Client: How does a binder grip exposed strands where a few hydrophobic side chains sit among acidic and basic ones? My target is large ribosomal subunit protein bL21 from Chloroflexus aggregans: MYAIIRDRGMQYRVEPGQVLTIDLLKAEPGSQIELGEVLLVGNGEQVKIGSPLVEGAVVRAEVLGEKKGEKIVVFRYRNKTRYRRRTGHRQRYTQIRISEIVA

The starting nanobody is: QVQLVESGGGLVQAGGSLRLSCAASGSISDVILMGWYRQAPGKQRELVATILDNGDTNYADSVKGRFTISRDNAKNTVYLQMNSLKPEDTAVYYCRHLYQEGSRGYDYWGQGTQVTVSS

Consultant: It has to cover the hydrophobic patches while finding partners for nearby charges and backbone groups. Every structure and binding effect here is a computational prediction, with no experimental measurement behind it. Numbering is sequential along each chain, not by an antibody scheme. Each candidate is compared with the template, the best design so far, and residues are the binder's unless marked as the target's.

Client: What does L98D do in CDR3?

Consultant: The modelled interface deteriorates sharply. L98 rests against target L64 and R97, whereas the aspartate candidate cannot be placed reliably. Pairing with that arginine might seem attractive, but a short, charged side chain probably covers the leucine poorly.

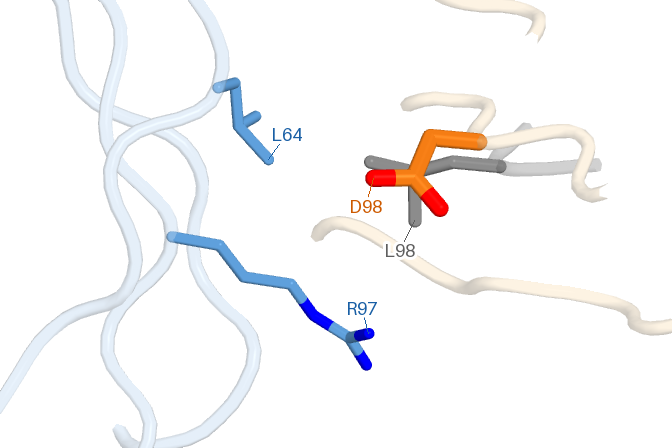
L98D beside target L64 and R97, with the old side chain gray, the new one orange and target residues blue. The close-ups each come from a single predicted structure, whose polar contacts are dashed; the description keeps to bonds found in a majority of the models.

Client: And R96Y, in the same loop?

Consultant: It is strongly disfavored by the calculation. R96 forms a salt bridge with target E62, despite lying near the positive target R97. Neutral tyrosine cannot make that bridge, and no dependable binding arrangement emerges.

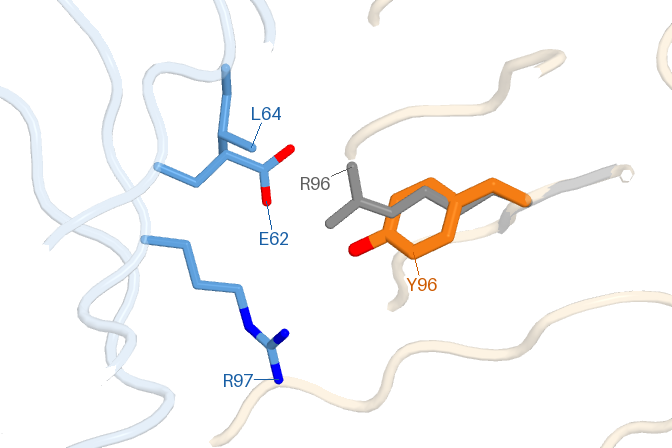
R96Y laid onto the template's pose, with target E62, L64 and R97.

Client: What about D107G, also in CDR3?

Consultant: The modelled interface deteriorates. D107 lies against target R97 and forms a salt bridge with it, though the acidic target E62 is close. With glycine the pose becomes uncertain, suggesting that the attraction outweighs the repulsion.

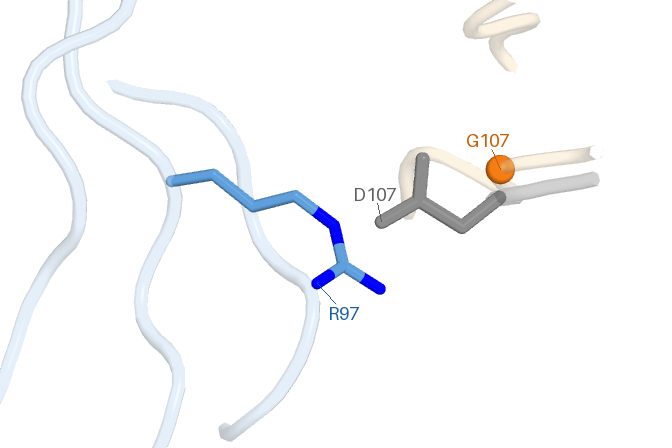
D107G with target R97.

Client: How does N58G fare in CDR2?

Consultant: The calculation favors it, so it becomes the template. N58 leans on target P29, which glycine only grazes. Elsewhere, N54 gains contact with target K67, while D107 stops nestling against target R97. Removing the side chain may let CDR2 settle differently, though the contacts alone leave the gain unclear.

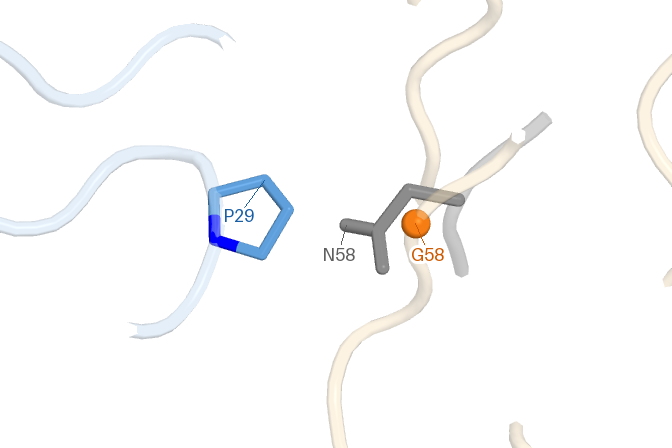
N58G with target P29.

Client: What happens with L52I in that loop?

Consultant: The modelled interface deteriorates greatly. L52 lies against target G65 and K67, and the isoleucine candidate has no trustworthy pose. Both side chains are hydrophobic, so branching closer to the backbone may be what spoils the fit.

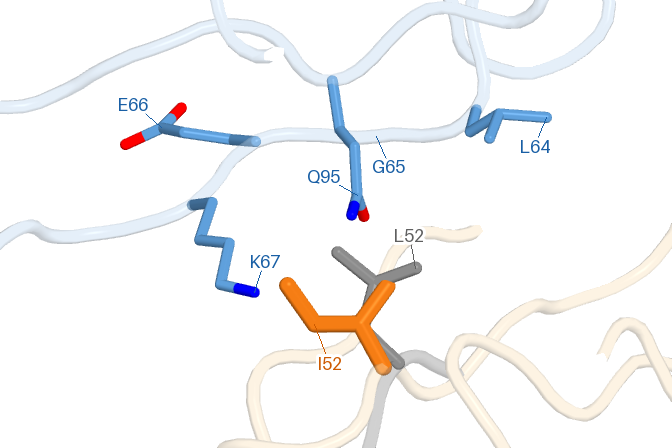
L52I with target L64, G65, E66, K67 and Q95.

Client: And T50F, nearby in CDR2?

Consultant: This replacement is heavily disfavored. T50 only brushes target P29 and L64, and phenylalanine leaves the complex without a reliable arrangement. Light contact need not mean there is room for a ring.

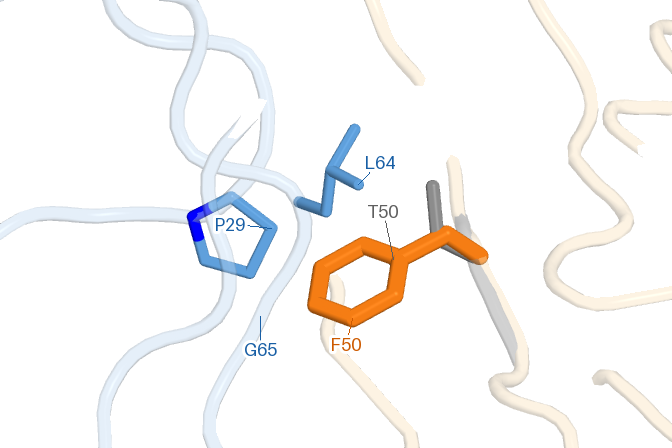
T50F laid onto the template's pose, with target P29, L64 and G65.

Client: What does the calculation make of L98Q?

Consultant: It strongly disfavors it. The leucine's contacts with target L64 and R97 give way to an uncertain pose. Since neutral glutamine fares badly, as aspartate does, the likely common cause is lost hydrophobic packing.

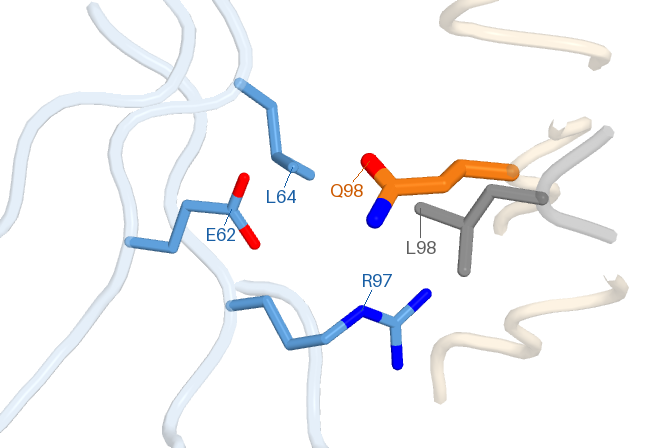
L98Q with target E62, L64 and R97.

Client: How about D53E in CDR2?

Consultant: The modelled interface deteriorates. D53 forms a salt bridge with target K67, but glutamate finds no consistent partner, and N54 loses that lysine too. The charge is unchanged, so the extra length probably misplaces it.

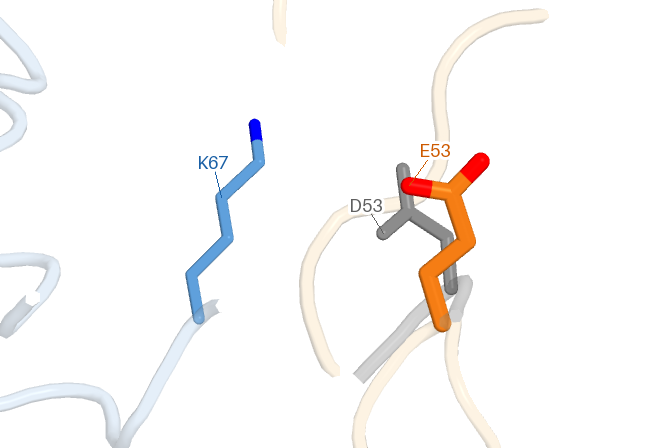
D53E with target K67.

Client: And R96K?

Consultant: The deterioration in the modelled interface is large. Lysine keeps the positive charge that pairs with target E62, yet its candidate cannot be positioned with confidence. Taken with R96Y, this suggests a need for arginine's reach and its broad hydrogen-bonding tip.

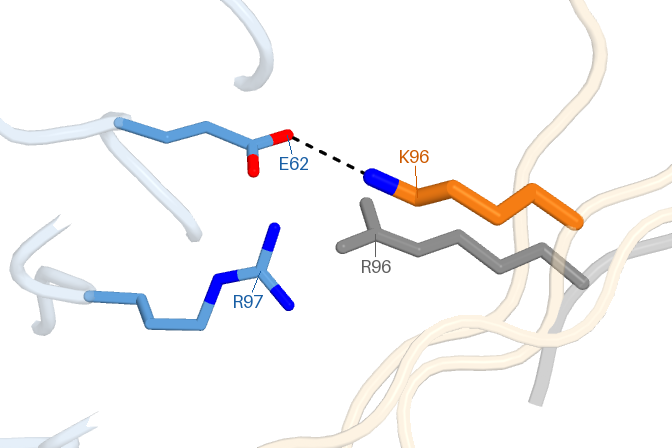
R96K with target E62 and R97.

Client: What comes of L52Y?

Consultant: It is disfavored by a wide margin. Leucine fits against target G65 and K67, while tyrosine yields no credible pose. With isoleucine also faring badly, this spot appears selective for leucine's shape.

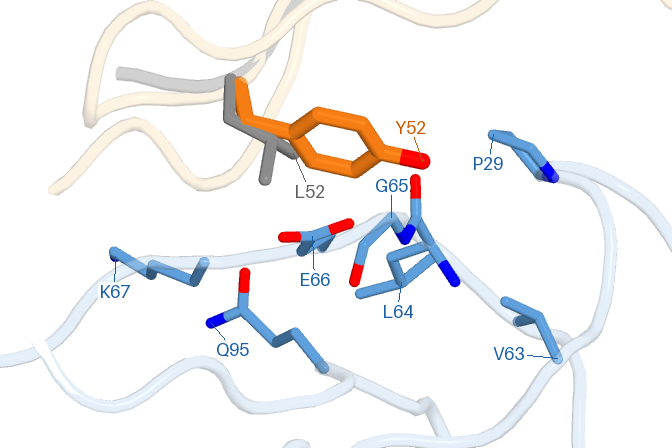
L52Y laid onto the template's pose, with target P29, V63, L64, G65, E66, K67 and Q95.

Client: What does L33Y do in CDR1?

Consultant: The modelled interface deteriorates severely. L33 makes a hydrophobic contact with target L64, and with tyrosine the placement becomes doubtful. A longer, rigid ring with a polar tip may not fit there.

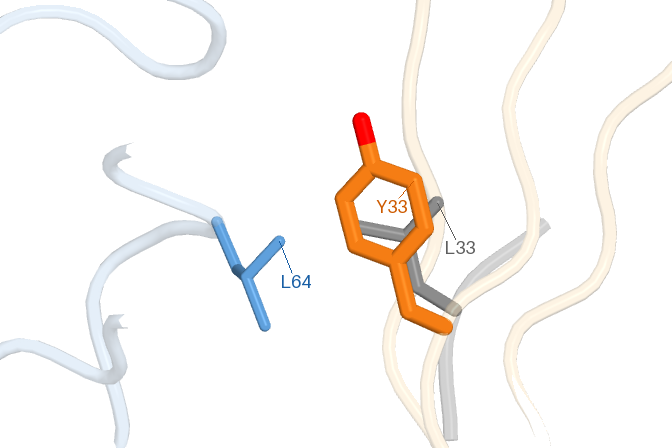
L33Y with target L64.

Client: And Y106R in CDR3?

Consultant: The calculation disfavors it. Y106 just skims target R97, and arginine holds no lasting contact. R104 now touches target G17, but N54 loses target K67. Adding positive charge near the target's arginine is a plausible cost.

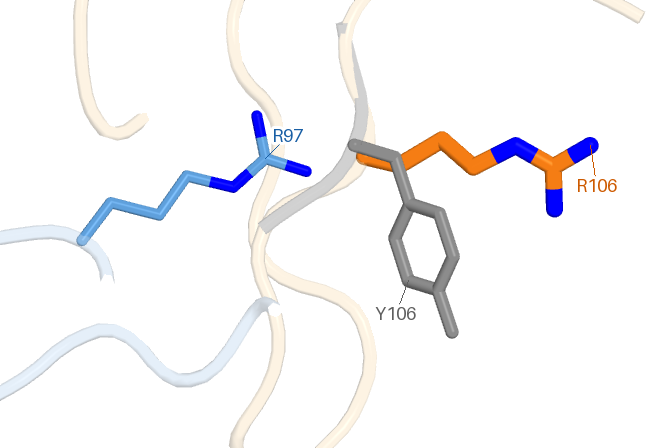
Y106R with target R97.

Client: How does R104Y fare in that loop?

Consultant: The modelled interface improves, and this candidate becomes the template. R104 hydrogen-bonds to the backbone of target P16. Tyrosine instead hydrogen-bonds to target E15 and lies across target E15, G17 and Q18, while S103 gains a hydrogen bond to that glutamine. The ring seems to offer a broad surface while still supplying a polar partner.

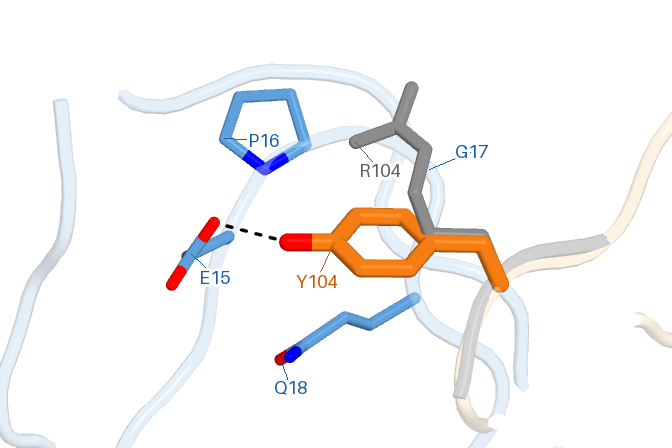
R104Y with target E15, P16, G17 and Q18.

Client: What about N54Q in CDR2?

Consultant: It is favored by the calculation and joins the template. Glutamine keeps asparagine's contact with target K67 and adds a hydrogen bond to the backbone of target K68, presumably through its longer reach. L52 trades target K67 for target L64, and D56 hydrogen-bonds to the backbone of target E66, although this brings like charges together. D53 loses its salt bridge to target K67, so the new arrangement apparently compensates.

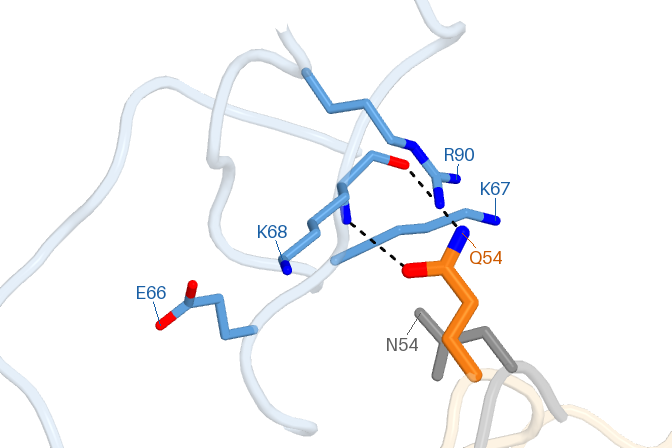
N54Q with target E66, K67, K68 and R90.

Client: What happens with Y104G?

Consultant: The modelled interface deteriorates substantially. Tyrosine's hydrogen bond and packing with target E15 vanish, and glycine scarcely reaches target G17 and Q18. S103 touches that glutamine but no longer hydrogen-bonds to it. This supports a direct role for the tyrosine side chain.

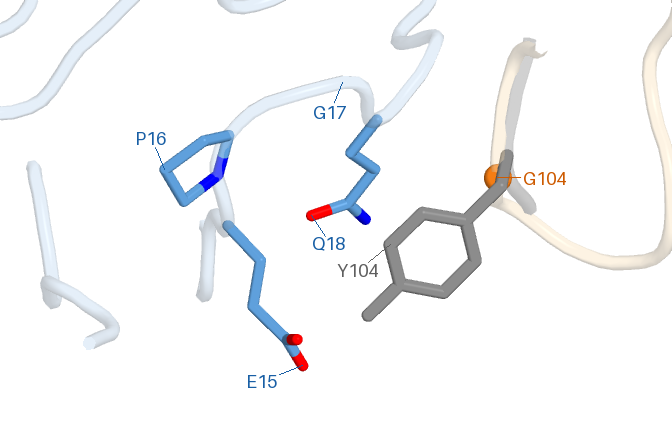
Y104G with target E15, P16, G17 and Q18.

Client: And Y104N?

Consultant: It is disfavored, though less than glycine. Asparagine also loses target E15 and only grazes target G17 and Q18, while S103 adds contact with that glutamine. A small polar group seems unable to match the ring's reach and coverage.

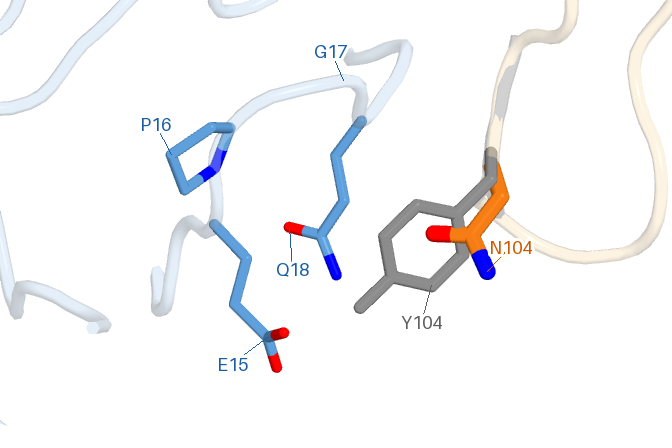
Y104N with target E15, P16, G17 and Q18.

Client: Which design comes out best overall?

Consultant: The template carrying N54Q+N58G+R104Y. The calculation favors it greatly over the start, with moderate confidence in the modelled interface. Its sequence is: QVQLVESGGGLVQAGGSLRLSCAASGSISDVILMGWYRQAPGKQRELVATILDQGDTGYADSVKGRFTISRDNAKNTVYLQMNSLKPEDTAVYYCRHLYQEGSYGYDYWGQGTQVTVSS

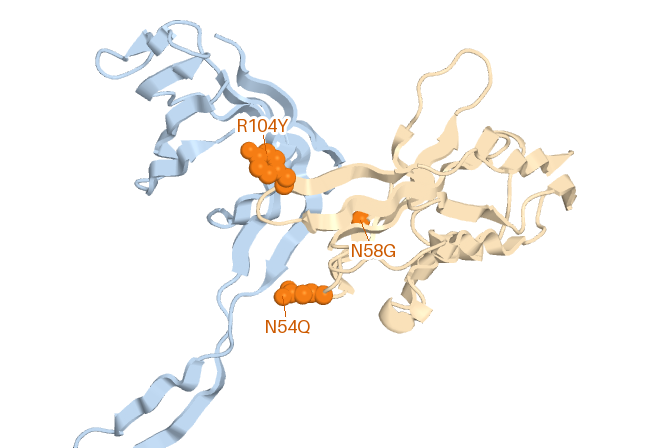
The whole final complex, with the target pale blue, the binder pale orange and side chains that differ from the start as orange spheres.

Client: So what does this target want from a binder?

Consultant: The predictions favor leucines at 33, 52 and 98 around target L64, with R96 pairing with target E62 and D107 with target R97. In CDR2, they favor glutamine at 54, reaching the backbone of target K68, and glycine at 58.

They also favor tyrosine at 104, spanning target E15, G17 and Q18. Beside it, S103 and G105 make backbone hydrogen bonds with target V19 and G17, and I32 and Q100 cover that valine, though no replacement tests these positions.

They weigh against polar side chains at 98, aromatic rings at 33, 50, 52 and 96, small residues at 104, arginine at 106 and glycine at 107. Even the conservative L52I, D53E and R96K are disfavored, so shape and reach appear to matter here alongside charge and hydrophobicity.